# A nanobody against a MoaD/ThiS family protein

Our target is a MoaD/ThiS family protein from Ilumatobacteraceae: MAQVTFAKALQRHVDCPPATIEADTLRGVFDGYFAQFPAARTYVLDEHGAVRRHIAVFVAGELIADRGGLADGVDADDDVHVFQALSGGAT

Our starting nanobody is: QVQLQESGGGLVQAGGSLRLSCAASGRTDSINSMGWFRQAPGKEREFVATIDLSDGRAYYTDSVKGRFTISRDNAKNTVYLQMNSLKPDDTAVYYCAATLDDDDIVYSAENVDYWGQGTQVTVSS

The site spans the target's strands around Ala56, Phe58 and Phe83, the neighbouring loops, and a helix carrying Lys8 and Arg12. Numbering runs sequentially along each chain, with no antibody scheme. Every structure and outcome here is computed, and none is measured in an assay.

At each step we mutate the nanobody and compare it with the parent, the best design so far.

## CDR3 and CDR2 against the strands and helix

We begin with Tyr107 to Met in CDR3, and predicted affinity decreases. The tyrosine packs on target Ala56, Gln84 and Ala85 and hydrogen-bonds to the backbone of His54 and Ala85. Methionine, which yields no reliable pose, has neither the ring nor the hydroxyl.

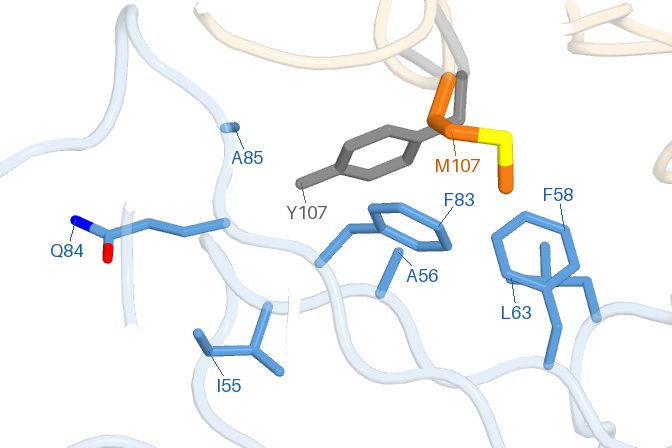
Tyr107 to Met overlaid on the parent's pose, with the old side chain gray, the new orange, and target residues including Ala56 and Ala85 blue. Only one of the repeated predictions is pictured each time, with dashes for its possible hydrogen bonds; the text follows the consensus of the predictions, so the two can differ.

Next come Tyr59 to Asn in CDR2 and Asp103 to Thr in CDR3. The pair scores below the parent. Tyr59 lies on target Phe58, His81 and Phe83, while Asp103 touches target Lys8 and forms a salt bridge with Arg12. The model cannot place this variant confidently, and losing either the ring or the charge could be responsible.

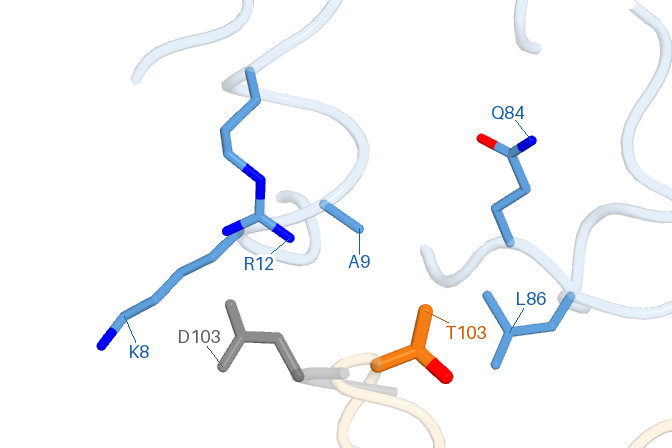
Asp103 to Thr overlaid on the parent's pose, near target Lys8 and Arg12.

With Asp104 to Trp and Asn111 to His, both in CDR3, predicted affinity is essentially unchanged. The original residues only graze the target. Tryptophan now packs on target Gln84 and Ala85, histidine on Ala85, and the binder's Tyr107 reaches target Phe58. More contact does not automatically improve a design.

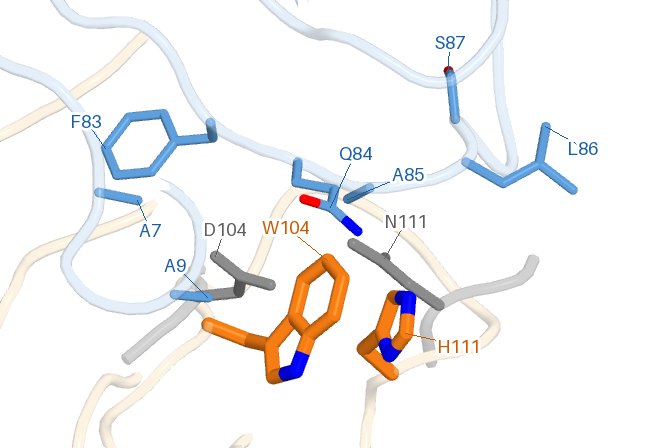
Asp104 to Trp and Asn111 to His beside target Gln84 and Ala85.

Tyr107 to Pro is expected to give a weaker binder. No dependable pose emerges. Proline cannot cover target Ala56 and Ala85 as the aromatic ring does, and it may also distort the loop.

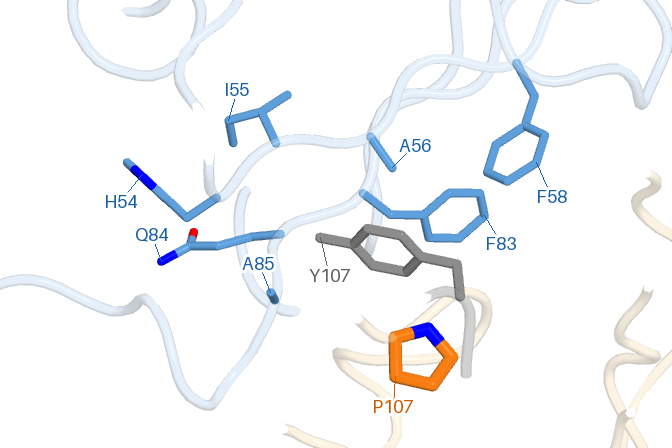
Tyr107 to Pro overlaid on the parent's pose, near target Ala56 and Ala85.

Now take Asp104 to Asn with Asn111 to Leu. This design scores above the parent and replaces it. Where both old residues made glancing contact, Asn104 hydrogen-bonds to the backbone of target Gln84 and Leu111 packs on Ala85. An amide can donate a hydrogen bond that a carboxylate cannot, and leucine suits a nonpolar neighbour, but we cannot divide the credit.

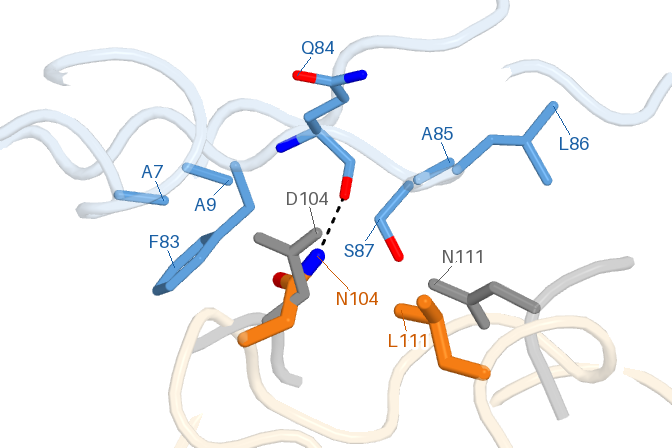
Asp104 to Asn and Asn111 to Leu beside target Gln84 and Ala85.

Asp103 to Lys with Asn104 to Tyr is far less likely to bind, by the model. In the parent, Asp103 rests on target Ala9 and pairs with Arg12, and Asn104 bonds to the Gln84 backbone. The variant's placement is uncertain. A positive lysine facing the target's arginine is a plausible cause, though the lost amide may matter too.

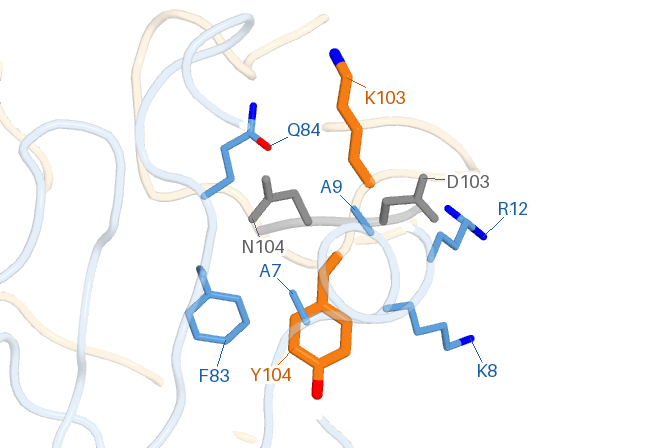
Asp103 to Lys and Asn104 to Tyr near target Arg12 and Gln84.

For Ile105 to Trp in CDR3, predicted affinity decreases sharply. Isoleucine packs on target Phe83, whereas the tryptophan variant finds no convincing pose. Both are hydrophobic, so size or shape is the likelier problem.

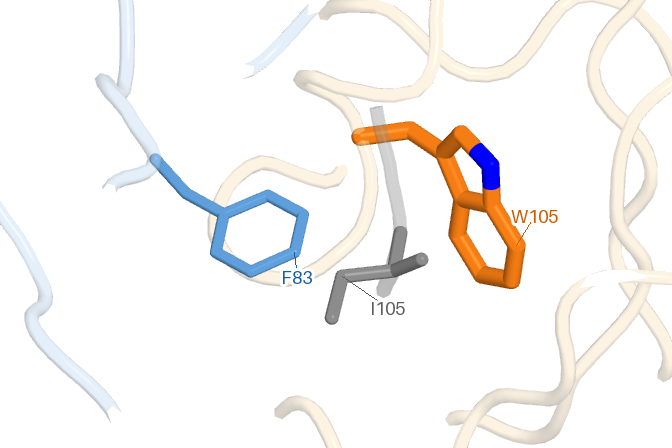
Ile105 to Trp beside target Phe83.

## Around the target's C-terminal stretch and strand face

Glu110 to Ser in CDR3 scores level with the parent, which we keep. Glutamate brushes target Leu86, and serine just skims Ala85 through Gly88. The binder's Tyr107 also loses a hydrogen bond to the target's Gln84 backbone. The charge at 110 appears to contribute little.

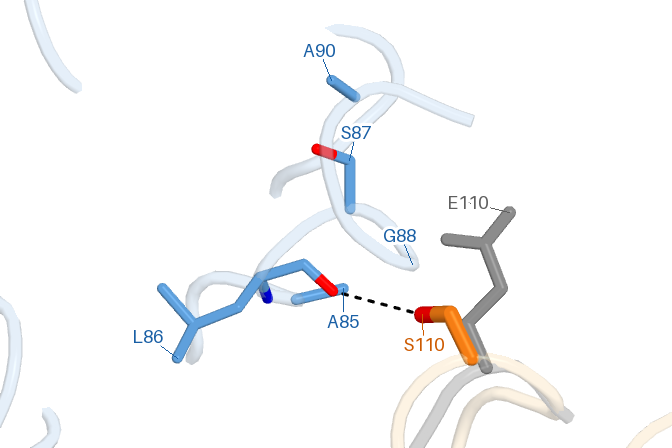
Glu110 to Ser near target Ala85, Leu86, Ser87 and Gly88.

Tyr59 to Asp is expected to make a much weaker binder. The ring that covers target Phe58, His81 and Phe83 is gone, and the model settles on no pose. As a lone mutation, this isolates position 59: a short, charged side chain seems a poor match for that aromatic patch.

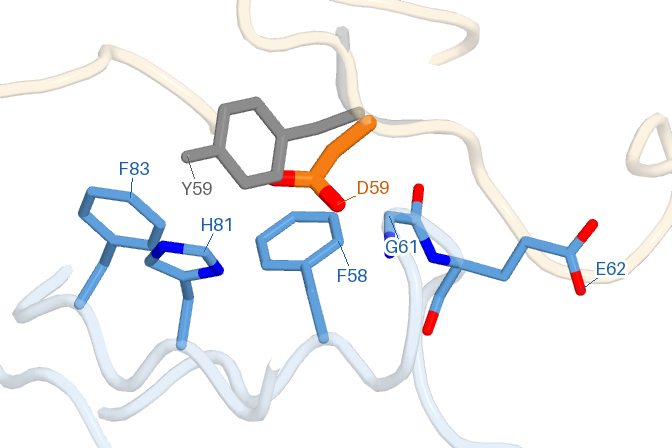
Tyr59 to Asp overlaid on the parent's pose, near target Phe58, His81 and Phe83.

With Tyr107 to His and Ala109 to Val, predicted affinity increases, and we carry both forward. Histidine keeps the packing on target Ala56, Phe83 and Ala85 and the hydrogen bond to the Gln84 backbone. It gives up tyrosine's contact with target Phe58 and its bonds to the Phe83 and Ala85 backbone. Neither residue at 109 touches the target steadily, so the contacts do not explain the gain.

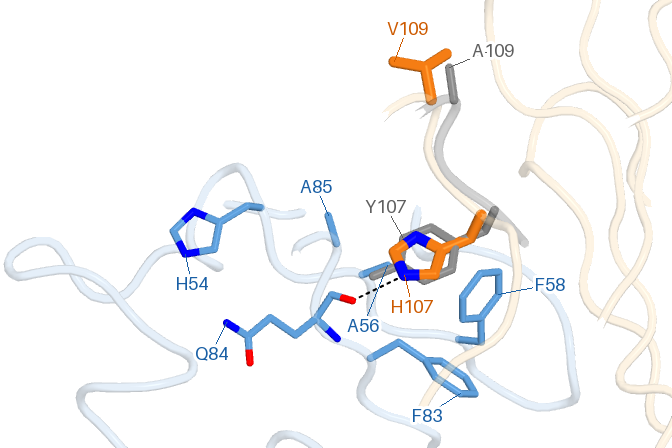
Tyr107 to His and Ala109 to Val, with target Ala56, Phe83, Gln84 and Ala85.

Asp101 to Ile with Ile105 to Phe scores far below the parent. Asp101 has no lasting target contact, Ile105 sits on target Phe83, and the variant cannot be placed reliably. A second aromatic replacement at 105 fits the idea of limited room, although Asp101 might be supporting the loop.

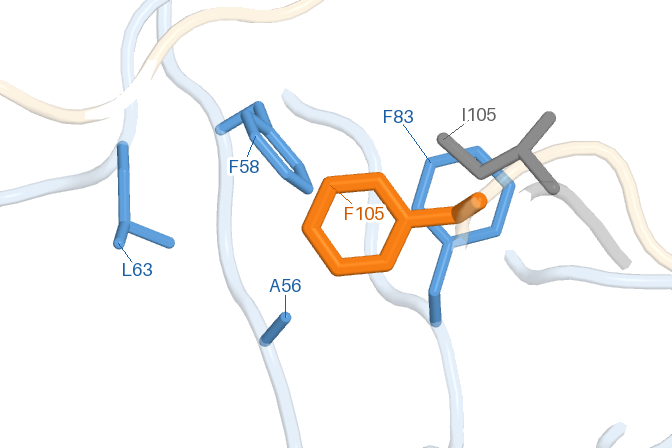
Ile105 to Phe overlaid on the parent's pose, near target Phe58 and Phe83.

We then restore two starting residues, His107 to Tyr and Leu111 to Asn. Predicted affinity decreases steeply. Tyrosine packs on much the same surface as histidine and bonds to the backbone of target His54, Phe83 and Ala85 instead of Gln84. Leucine's packing on target Ala85 and Leu86 shrinks to asparagine's faint touch on Ala85. That lost nonpolar contact may matter, but the two mutations are not separated.

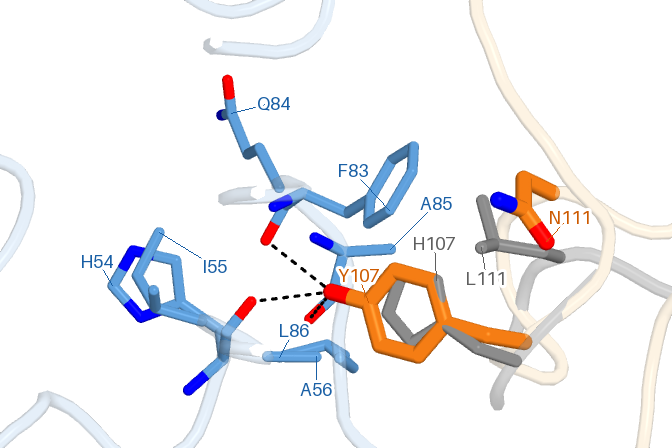
His107 to Tyr and Leu111 to Asn near target His54, Phe83, Ala85 and Leu86.

## CDR2 on the strands, with changes in CDR3

Tyr59 to His with Asp103 to Ser is much less likely to bind, by the model. No trustworthy pose remains. Histidine is smaller and more polar than the tyrosine lying on target Phe58, His81 and Phe83, and serine cannot form a salt bridge with Arg12. Either could account for the drop.

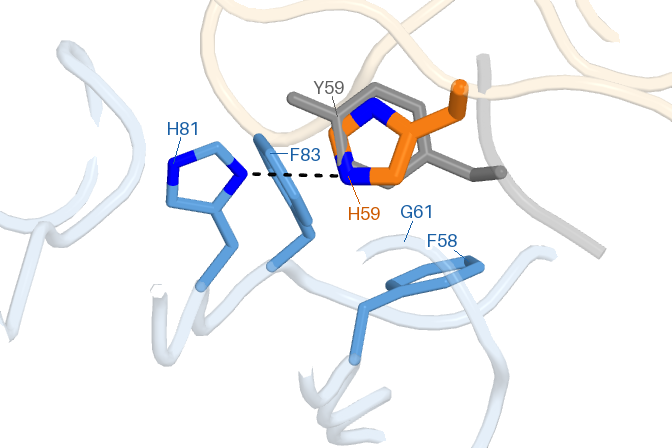
Tyr59 to His beside target Phe58, His81 and Phe83.

Tyr59 to Ala with Ser108 to Thr also scores well below the parent, by a large margin. Again the placement is unresolved. Alanine is too short to cover the target's aromatic patch, and threonine adds a branch where serine only grazes target Ala85, so both may contribute.

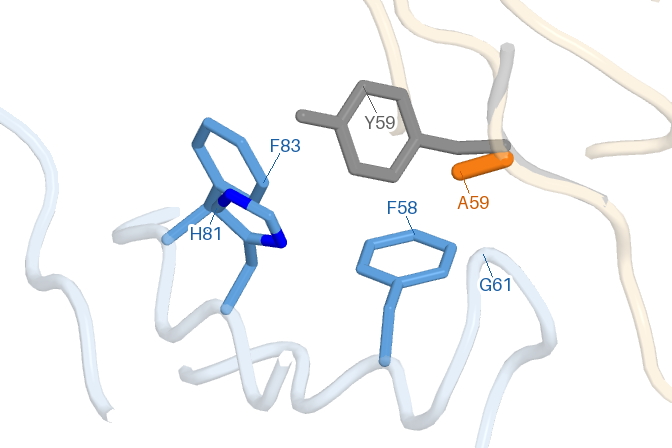
Tyr59 to Ala overlaid on the parent's pose, near target Phe58, His81 and Phe83.

Arg57 to Tyr in CDR2, together with Asn104 to Asp, is expected to be a weaker binder. Tyrosine still packs on target His81, but trades arginine's salt bridge with Asp79 for a hydrogen bond and packing. Asp104 touches target Phe83 and loses asparagine's bond to the Gln84 backbone. Each mutation gives up a well-matched polar interaction, which probably explains the decline.

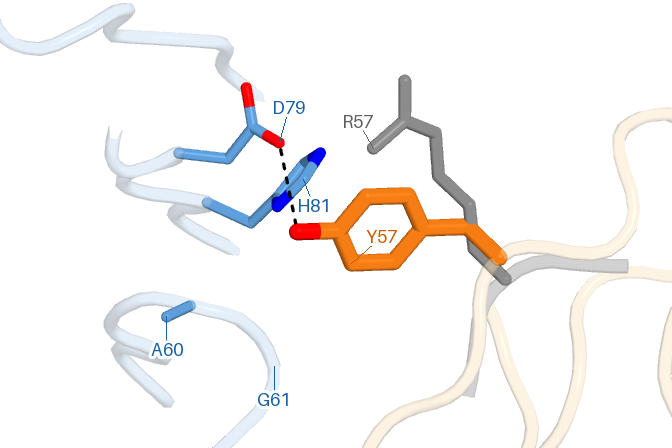
Arg57 to Tyr beside target Asp79 and His81.

## CDR3 around target Ala85

For Val109 to Pro with Val112 to Thr, predicted affinity decreases. Neither position holds a steady target contact before or after, so the interface offers no explanation. A change in loop shape is one possibility.

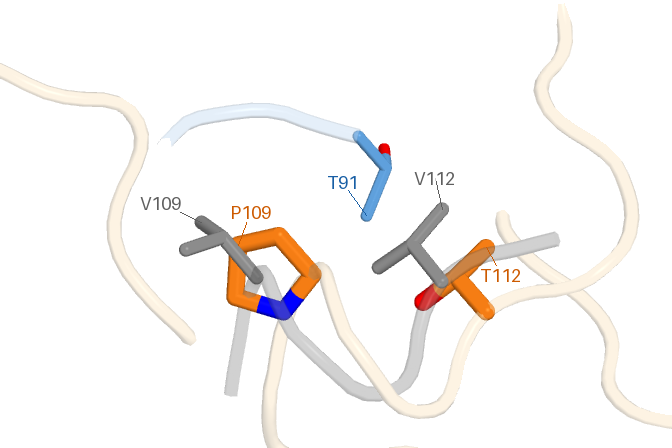
Val109 to Pro and Val112 to Thr, with target Thr91.

His107 to Trp scores above the parent and takes its place. Tryptophan retains the packing on target Ala56, Phe83 and Ala85 and extends it to His54, Ile55 and Gln84. Histidine's hydrogen bond to the Gln84 backbone disappears, as does the contact between the binder's Leu111 and target Leu86. The broader ring's packing appears to outweigh both losses.

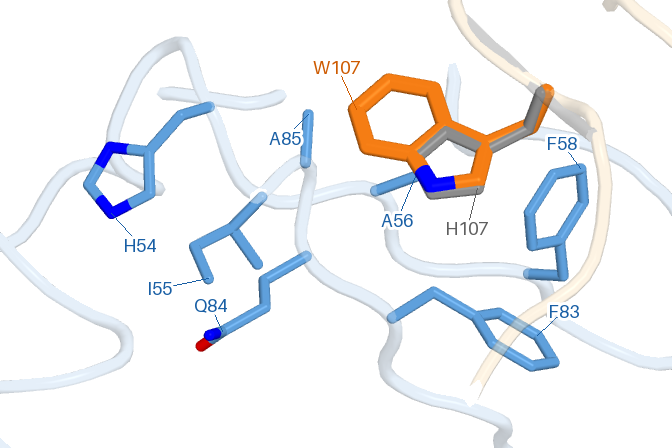
His107 to Trp among target His54, Ile55, Ala56, Phe83, Gln84 and Ala85.

Ser108 to Val is far less likely to bind, by the model. Both side chains make only a glancing contact with target Ala85, leaving the drop unexplained. Valine branches close to the backbone, like the threonine tried earlier, and that may strain the loop.

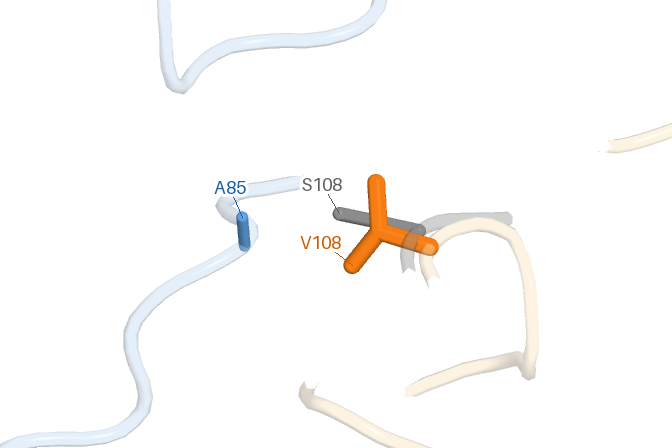
Ser108 to Val beside target Ala85.

## What the target wants

The best design overall carries Asp104 to Asn, Tyr107 to Trp, Ala109 to Val and Asn111 to Leu. It scores far above the start, with a confidently predicted interface.

Its sequence is: QVQLQESGGGLVQAGGSLRLSCAASGRTDSINSMGWFRQAPGKEREFVATIDLSDGRAYYTDSVKGRFTISRDNAKNTVYLQMNSLKPDDTAVYYCAATLDDDNIVWSVELVDYWGQGTQVTVSS

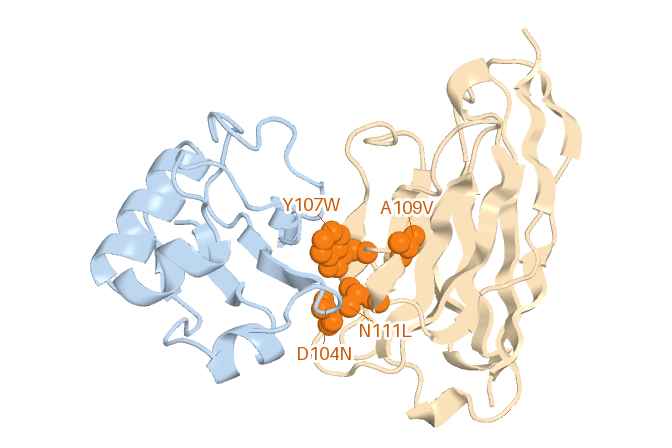
The final complex, with the target pale blue, the binder pale orange, and side chains that differ from the start as orange spheres.

The predictions favor two aromatic anchors on the binder: Tyr59 over target Phe58, His81 and Phe83, and a broad ring at 107, with tryptophan spanning target His54 to Ala56 and Phe83 to Ala85. Compact, hydrophobic Ile105 suits target Phe83. The framework, never varied here, adds Phe47 against target Phe58, Lys65 against Glu62, and backbone hydrogen bonds from Tyr60 to target Gly61 and Leu63.

Around this core, the predictions favor complementary charges, with binder Asp103 facing target Arg12 and binder Arg57 facing target Asp79. They also favor an amide at 104 for the target's Gln84 backbone and leucine at 111 against Ala85. All four preferences rest on paired mutations, so they are less certain. Position 110 tolerates serine.

On these predictions, avoid small or charged replacements for Tyr59, methionine or proline at 107, bulky aromatics at 105, and losing the negative charge at 103. Keep serine at 108, and be cautious with the rest of CDR3, where even residues that hardly meet the target can shift predicted affinity.